# Mutating a nanobody against a MafI family immunity protein

The target is a MafI family immunity protein from Bacillota, or possibly one domain of it. The binding site is mostly helical, with acidic side chains set among hydrophobic and aromatic ones.

Target sequence: MNMDIILDIAKRIKLPTKDIELIGEYLEYREWGIAFEVLCSAIEYDKIQISLVDYSEIKQIGEYMEMDKELWEVFKI

The starting binder is a 119-residue nanobody: QVQLQESGGGLVQSGGSLRLSCAASRNINILFIMGWYRQAPGNQRELVASITKYRIASYVDSVKGRFTISRDIAENTVYLQMNSLNPEDTAVYYCKGHERRINGVDEYWGKGTQVTVSS

Co-folded model of the target and the binder:
């Protein structure tokens, strides 16, 4: 799986510019888990509206990386 | 505003261990990511280890198996346990934290602590 998808999702759902920059920085370090947590925490904290398709992609990424499902299960779709 | 203060650096022989501490001036639960960076003379500052408030830890390849990052909420501190040190670990080590804010994040840096590993 290409982890640039994390940045693509962040831009598509219009995360704040500082969050997008932070995600990009962690992806450059190959810190994909932290980049994913920035994405998830921004969605939860700012209550960003996402579609069911967006949620499904985020869930798939989290499961692929074997991350804690509470990172994305807190979203209310 | 959050102030971060590193401690625990020093001189150690190759193969030795050090434990760095990063104390925060406010409850570290407001810092959803904290991490350690290092900068050797003539190099760019580089990531070493990160930990989230959900305690997901990550490490760069050069320190995996030797370094451990941890959070202590009761002491309001993040630690970096450094084992099996070698001269290539010599650097100034900086603590960094990110505070989640509406529409973004704030970034805070410590002043750094010197780690010197002699052969």
């Amino acid at each position: 799986m290409n982890m640039d998808i994390i940045l693509d999702i962040a831009k598509r759902i219009k995360l704040p510019t500082k969050d997008i920059e932070l995600i990009g920085e962690y992806l450059e370090y190959r810190e994909w888990g932290i980049a994913f947590e920035v994405l998830c925490s921004a969605i939860e904290y700012d209550k960003i509206q996402i579609s069911l398709v967006d949620y499904s992609e985020i869930k798939q990424i989290g499961e692929y990386m074997e991350m804690d499902k509470e990172l994305w299960e807190v979203f209310k779709i | 505003q959050v102030q971060l203060q590193e401690s625990g650096g020093g001189l150690v022989q190759s193969g030795g261990s050090l434990r760095l501490s990063c104390a925060a001036s406010r409850n570290i639960n407001i810092l959803f990511i904290m991490g350690w960076y290092r900068q050797a003379p003539g190099n760019q500052r580089e990531l070493v280890a990160s930990i989230t408030k959900y305690r997901i830890a990550s490490y760069v390849d050069s320190v995996k198996g030797r370094f451990t990052i941890s959070r202590d909420i009761a002491e309001n501190t993040v630690y970096l346990q450094m084992n099996s040190l070698n001269p290539e670990d010599t650097a100034v080590y900086y603590c960094k934290g990110h505070e989640r804010r509406i529409n973004g994040v704030d970034e805070y840096w410590g002043k750094g602590t010197q780690v010197t590993v002699s052969s």

All structures and binding effects here are computed rather than measured, and they could be mistaken. Residues are numbered sequentially along each chain, not by an antibody scheme. Each candidate mutates the binder and is compared with the best design so far, initially the starting nanobody.

## Ile33 to Trp, Ser58 to Gln, Ile102 to Tyr and Asn103 to Phe

These mutations yield a binder predicted to grip the target less firmly than the starting design. Originally, Ile33 rests against the target's Tyr26 and Ile34, and Ser58 hydrogen-bonds to its Glu31. Ile102 lies on target Tyr45, while the backbone of Asn103 bonds to target Asp46.

The candidate has no reliable modelled pose. Every replacement is larger, so crowding is plausible, but no single mutation can be blamed.

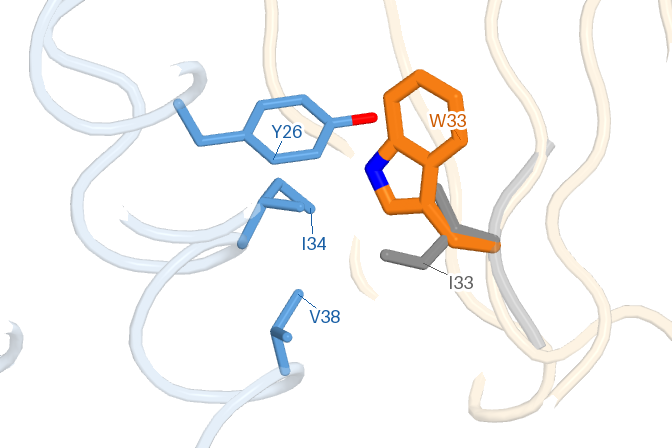
Ile33 to Trp, laid onto the earlier pose near target Tyr26, Ile34 and Val38, with the old side chain gray, the new one orange and target residues blue. These views use one predicted model apiece and draw its polar contacts as dashes; the text follows the consensus of the predictions, so the two can differ.

## Tyr59 to Phe and Asn103 to Ile

With this pair, the nanobody is predicted to bind more loosely. Tyr59 only grazes target Glu31, and Asn103 holds target Asp46 through its backbone. Both mutations remove polar groups, and the branched isoleucine might strain the CDR3 loop. The new pose is uncertain, however, and the old contacts do not explain the loss.

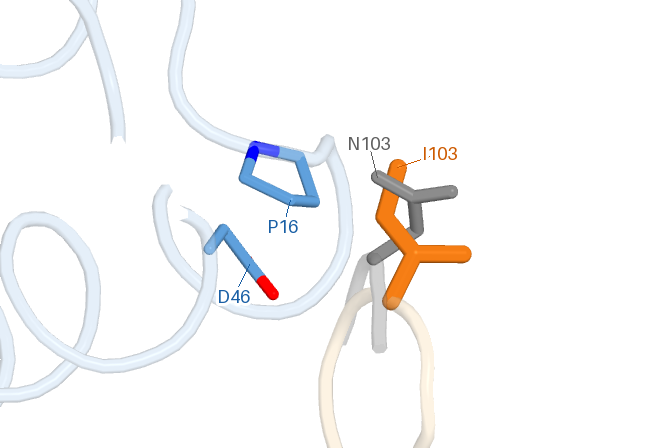
Asn103 to Ile, with target Pro16 and Asp46.

## Tyr54 to Arg and Ile102 to Lys

For this variant, the predicted result is a gain in binding over the best design so far. Tyr54 in CDR2 leans on target Leu71. Arginine keeps that contact and adds salt bridges to target Asp68 and Glu70, while Lys102 only brushes target Tyr45 and Asp46.

Arginine can offer its hydrocarbon stem to leucine and its charged tip to acids, which is the likelier source of the gain. Both mutations are carried forward.

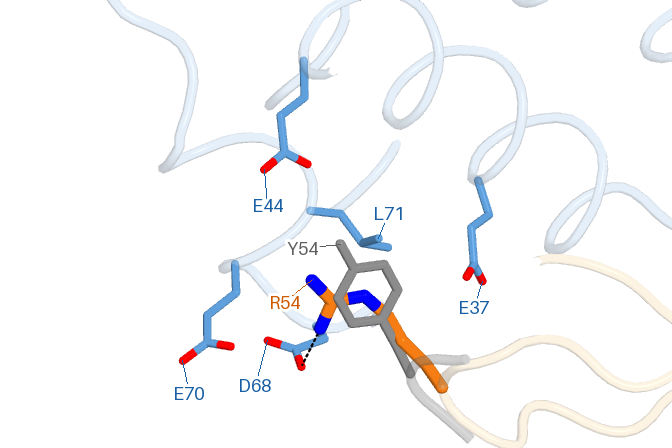
Tyr54 to Arg, with target Asp68, Glu70 and Leu71.

## Lys102 to Arg and Gly104 to Phe

With these mutations, the complex is expected to stay about as strong as before. Arg102 is as marginal to the interface as the lysine. Phe104 gains a contact with target Lys18, where glycine only skirted the surface.

Meanwhile, binder Phe32 loses target Val38 and Ser41, and binder Ile33 loses target Ile34. The gain and losses may cancel, and the candidate is not kept.

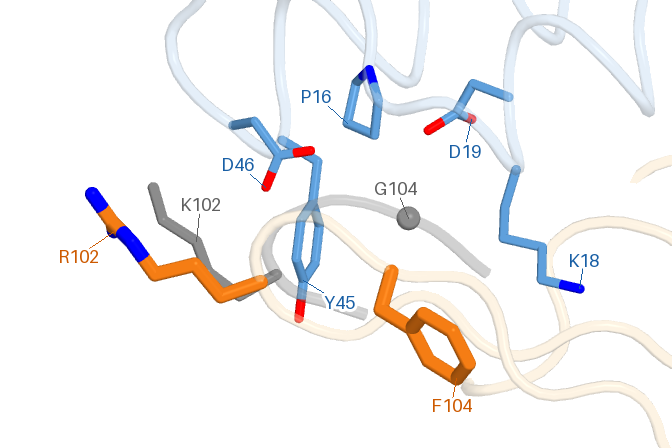
Lys102 to Arg and Gly104 to Phe, with target Lys18, Tyr45 and Asp46.

## Phe32 to Ser and Arg100 to Asn

The prediction for this pair is that binding falls sharply. Phe32 in CDR1 covers target Val38 and Ser41. Arg100 in CDR3 forms a salt bridge with target Asp19, hydrogen-bonds to Ser41 and the Val38 backbone, and lies along Ala42 and Tyr45.

No dependable pose emerges. Serine probably offers too little hydrophobic surface, and asparagine lacks arginine's reach and charge.

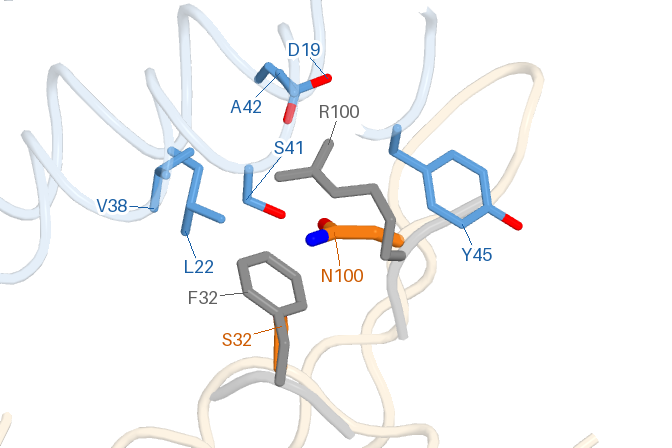
Arg100 to Asn and Phe32 to Ser, laid onto the earlier pose near target Asp19, Val38, Ser41 and Tyr45.

## Ile33 to Glu and Tyr59 to Phe

These changes yield a binder predicted to hold the target far less firmly, and its placement is uncertain. Ile33 sits against target Tyr26 and Ile34, a poor setting for a charge that prefers water. Glutamate is therefore a reasonable suspect. Still, Tyr59 to Phe, near target Glu31, has now appeared in two weaker candidates and may contribute.

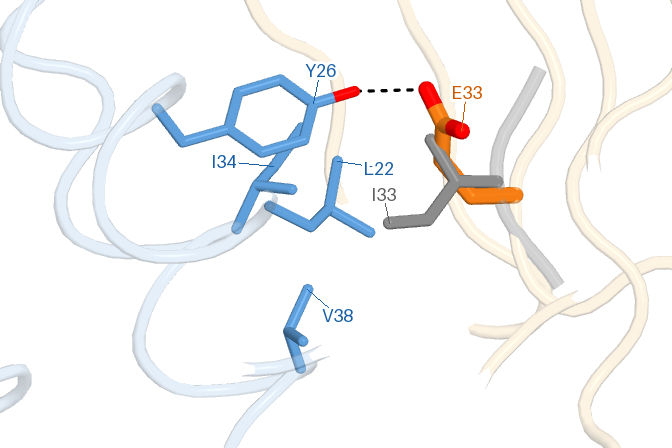
Ile33 to Glu, with target Leu22, Tyr26, Ile34 and Val38.

## Phe32 to Thr, Ser50 to Leu, Ser58 to Asp and Arg100 to Asn

This candidate is predicted to bind much more loosely, with no trustworthy pose. It again gives up the Arg100 network and the ring that covers target Val38. Leucine adds bulk where Ser50 lightly meets target Tyr26 and Ile34. Aspartate puts a negative charge where Ser58 bonds to target Glu31, inviting repulsion. Any of these could contribute.

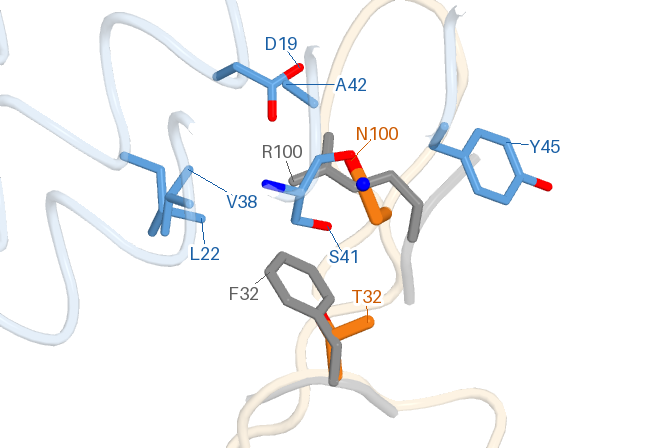
Arg100 to Asn and Phe32 to Thr, laid onto the earlier pose near target Asp19, Val38, Ser41 and Tyr45.

## Thr52 to Leu and Arg54 to Ile

Here the computed result is a loss of binding relative to the best design so far. Thr52 nestles against target Ile34 and hydrogen-bonds to Glu37, while Arg54 pairs with target Asp68 and Glu70. The new pose is unresolved, but neither hydrophobic side chain can make those polar bonds, which probably accounts for the loss.

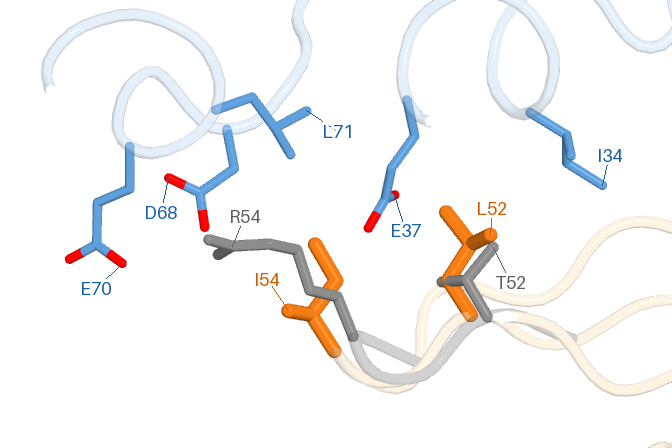
Arg54 to Ile and Thr52 to Leu, with target Ile34, Glu37, Asp68 and Glu70.

## Thr52 to Lys and Gly104 to Asn

Owing to these mutations, the complex is predicted to weaken greatly, and it cannot be modelled with confidence. Lysine might seem a good partner for target Glu37, but it may be too long for the space threonine fills beside target Ile34. Replacing Gly104, which skims target Pro16, Asp19 and Asp46, could also restrict the loop.

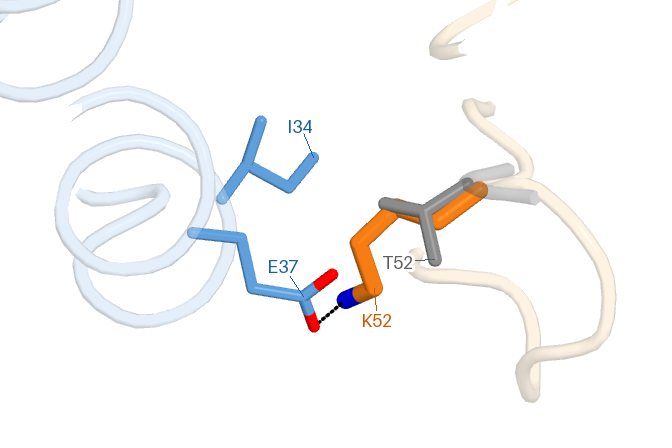
Thr52 to Lys, with target Ile34 and Glu37.

## Ser58 to Asn and Arg100 to Val

The call for this pair is that predicted binding is far down. No convincing pose is found. Asparagine enlarges the residue beside target Glu31, and valine can neither pair with target Asp19 nor hydrogen-bond to Ser41 through its side chain.

Every candidate lacking Arg100 has fared very poorly. That suggests an anchoring role, although each carries other mutations too.

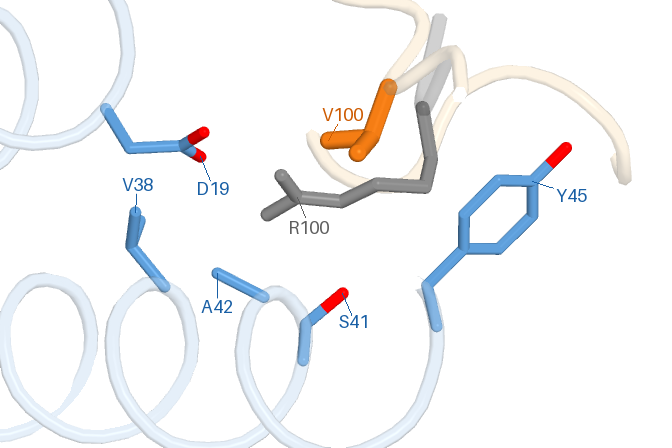
Arg100 to Val, laid onto the earlier pose near target Asp19, Val38, Ser41 and Tyr45.

## Arg54 to Tyr and His98 to Ala

This pair yields a binder expected to grip less firmly. The restored Tyr54 touches target Glu37, giving up arginine's salt bridges and its contact with target Leu71. His98 rests on target Leu22, whereas alanine makes no lasting contact. Binder Phe32 also slips off target Ser41. Lost charge pairing and lost surface coverage probably both matter.

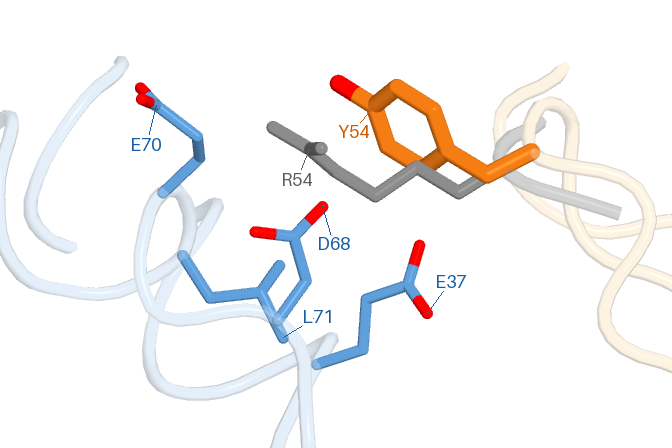
Arg54 to Tyr, with target Glu37, Asp68, Glu70 and Leu71.

## Phe32 to Leu and Val105 to Ile

With these mutations, the nanobody is predicted to bind much more tightly. Leu32 keeps phenylalanine's contacts with target Val38 and Ser41 and also reaches Glu37. Val105 touches target Leu22, while isoleucine extends to Lys18 and Asp19 as well and gains a backbone hydrogen bond to Asp19. Binder Asp106 now forms a salt bridge with target Lys18.

Modest changes in hydrophobic shape appear to seat the loops better. Both are carried forward, with their shares of the gain unknown.

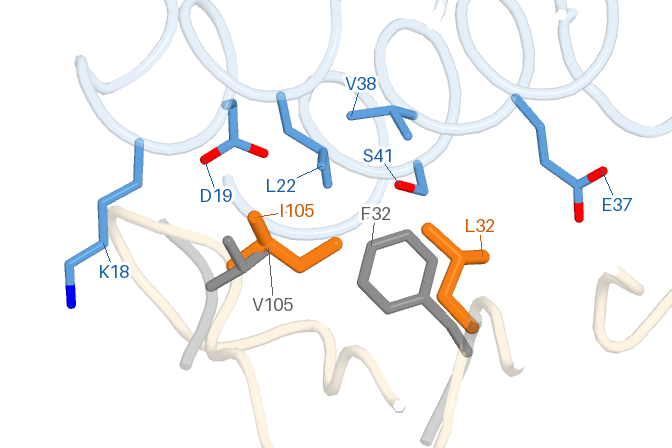
Phe32 to Leu and Val105 to Ile, with target Lys18, Asp19, Leu22, Val38 and Ser41.

## Ile56 to Arg, Ser58 to Ala, Lys102 to Arg and Asn103 to Gly

The modelled result for this set is a gain in binding. Ile56 hardly reaches the target, but arginine stretches across its Gly33, Ile34 and Met67 and forms a salt bridge with Glu37. Ala58 stays against target Glu31 without serine's hydrogen bond. Arg102 remains peripheral, and Gly103 preserves the backbone bond to target Asp46.

The new Arg56 contacts are the most visible explanation, though the mutations are not tested separately. All four are kept.

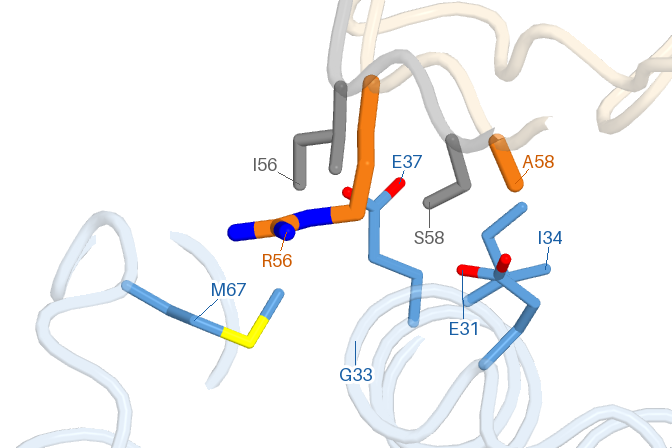
Ile56 to Arg and Ser58 to Ala, with target Glu31, Ile34, Glu37 and Met67.

## Leu32 to Phe and Ala58 to Gly

After these mutations, the predicted strength of the complex is roughly unchanged. Phe32 keeps target Val38 but exchanges Ser41 for Leu22, and Gly58 largely lets go of target Glu31.

Elsewhere, binder Leu47 gains contacts with target Tyr26 and Tyr29, and the binder's Tyr59 backbone bonds to Glu31. Binder Ile105 loses target Leu22 and its bond to Asp19, and the Asp106 salt bridge disappears. These shifts seem to balance, and the candidate is set aside.

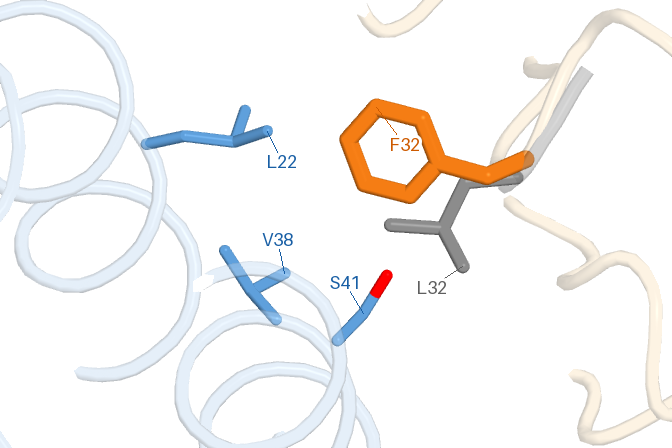
Leu32 to Phe, with target Leu22, Val38 and Ser41.

## Ala57 to Leu and His98 to Tyr

For this pair, predicted binding is up. Ala57 has no stable contact, and leucine only grazes target Glu31 and Ile34. Tyr98 rests on target Leu22, as histidine does. The larger ring may cover that leucine better, but the contacts change too little to explain the gain. Both mutations are carried forward.

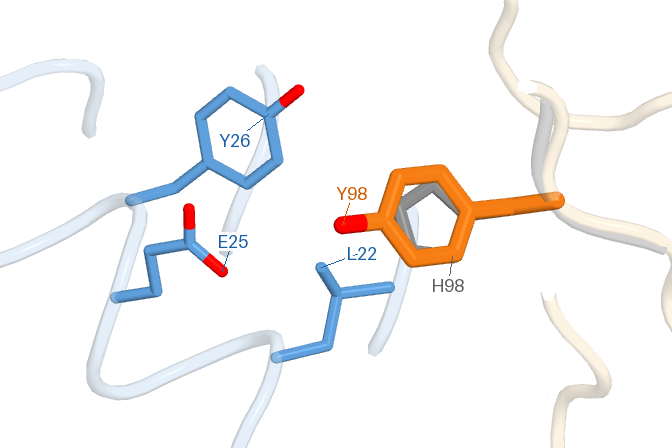
His98 to Tyr, with target Leu22, Glu25 and Tyr26.

## Thr52 to Leu, Arg54 to Lys, Ile105 to Tyr and Asp106 to Thr

These mutations yield a binder predicted to grip far less firmly. Leu52 stays against target Ile34 and Glu37 but loses the hydrogen bond. Lys54 keeps the charge yet forms no salt bridge with target Asp68. Tyr105 retains only target Lys18, and Thr106 loses aspartate's faint contact with it.

The unchanged binder Arg100 gains a salt bridge with target Asp46 but releases Ser41 and the Val38 backbone. The damage thus seems to spread beyond the mutated positions.

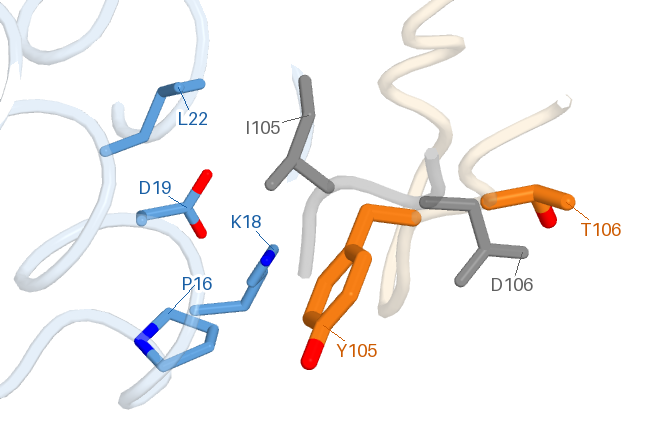
Ile105 to Tyr and Asp106 to Thr, with target Lys18, Asp19 and Leu22.

## Leu32 to Asn, Arg54 to Asn, Leu57 to Met and Ile105 to Tyr

This candidate is expected to bind much more loosely. Asn32 loses target Val38 and scarcely meets Ser41. Asn54 hydrogen-bonds to target Glu37 but gives up Asp68 and Leu71. Met57 stays marginal, while binder Arg56 gains contact with Glu37. Tyr105 still touches target Asp19 and Leu22, with its backbone bond moving to Lys18.

Binder Arg100 again trades target Ser41 and Val38 for Asp46. Both candidates with this shift carry Tyr105 and lack Arg54, so the bulky ring may displace CDR3, but the cause is not isolated.

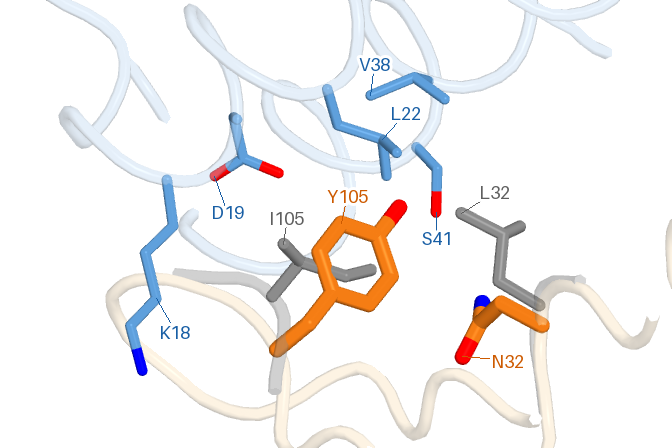
Ile105 to Tyr and Leu32 to Asn, with target Lys18, Asp19, Leu22, Val38 and Ser41.

## What the predictions favor against this target

The best design overall is the candidate that adds Leu57 and Tyr98. It also inherits Leu32, Arg54, Arg56, Ala58, Arg102, Gly103 and Ile105. Its predicted binding is far stronger than the starting nanobody's, and its interface is modelled with confidence.

Final sequence: QVQLQESGGGLVQSGGSLRLSCAASRNINILLIMGWYRQAPGNQRELVASITKRRRLAYVDSVKGRFTISRDIAENTVYLQMNSLNPEDTAVYYCKGYERRRGGIDEYWGKGTQVTVSS

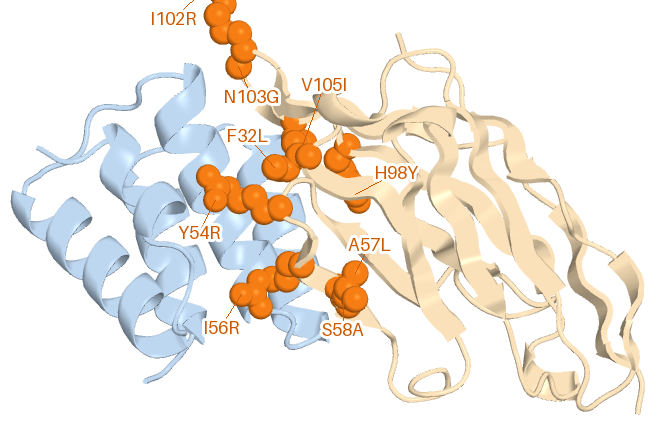
The whole final complex, with the target pale blue, the binder pale orange and the side chains that differ from the start as orange spheres.

The predictions favor arginine at binder position 100, linking target Asp19, Val38 and Ser41, and at 54, spanning target Asp68 and Leu71. Arginine also suits position 56, although in the final model it lies across target Gly33, Ile34 and Met67 without its earlier salt bridge.

Hydrophobic patches call for fitted hydrophobic partners: leucine or phenylalanine at binder position 32 against target Val38, isoleucine at 33 against Tyr26, and tyrosine at 98 and isoleucine at 105 against Leu22. Small residues suit the rest of CDR2, with binder Thr52 bonding to target Glu37, Ser50 bonding to Tyr26, and Ala58 resting on Glu31. Binder position 103 holds target Asp46 through its backbone, so glycine suffices. In the framework, binder Tyr37 bonds to target Glu25 and Leu47 meets Tyr29.

The predictions argue against replacing Arg54 or Arg100, putting polar residues at 32 or an acid at 33, enlarging 52 or 58 beyond threonine and serine respectively, and placing tyrosine at 105. Because every candidate combines mutations, these preferences remain inferences.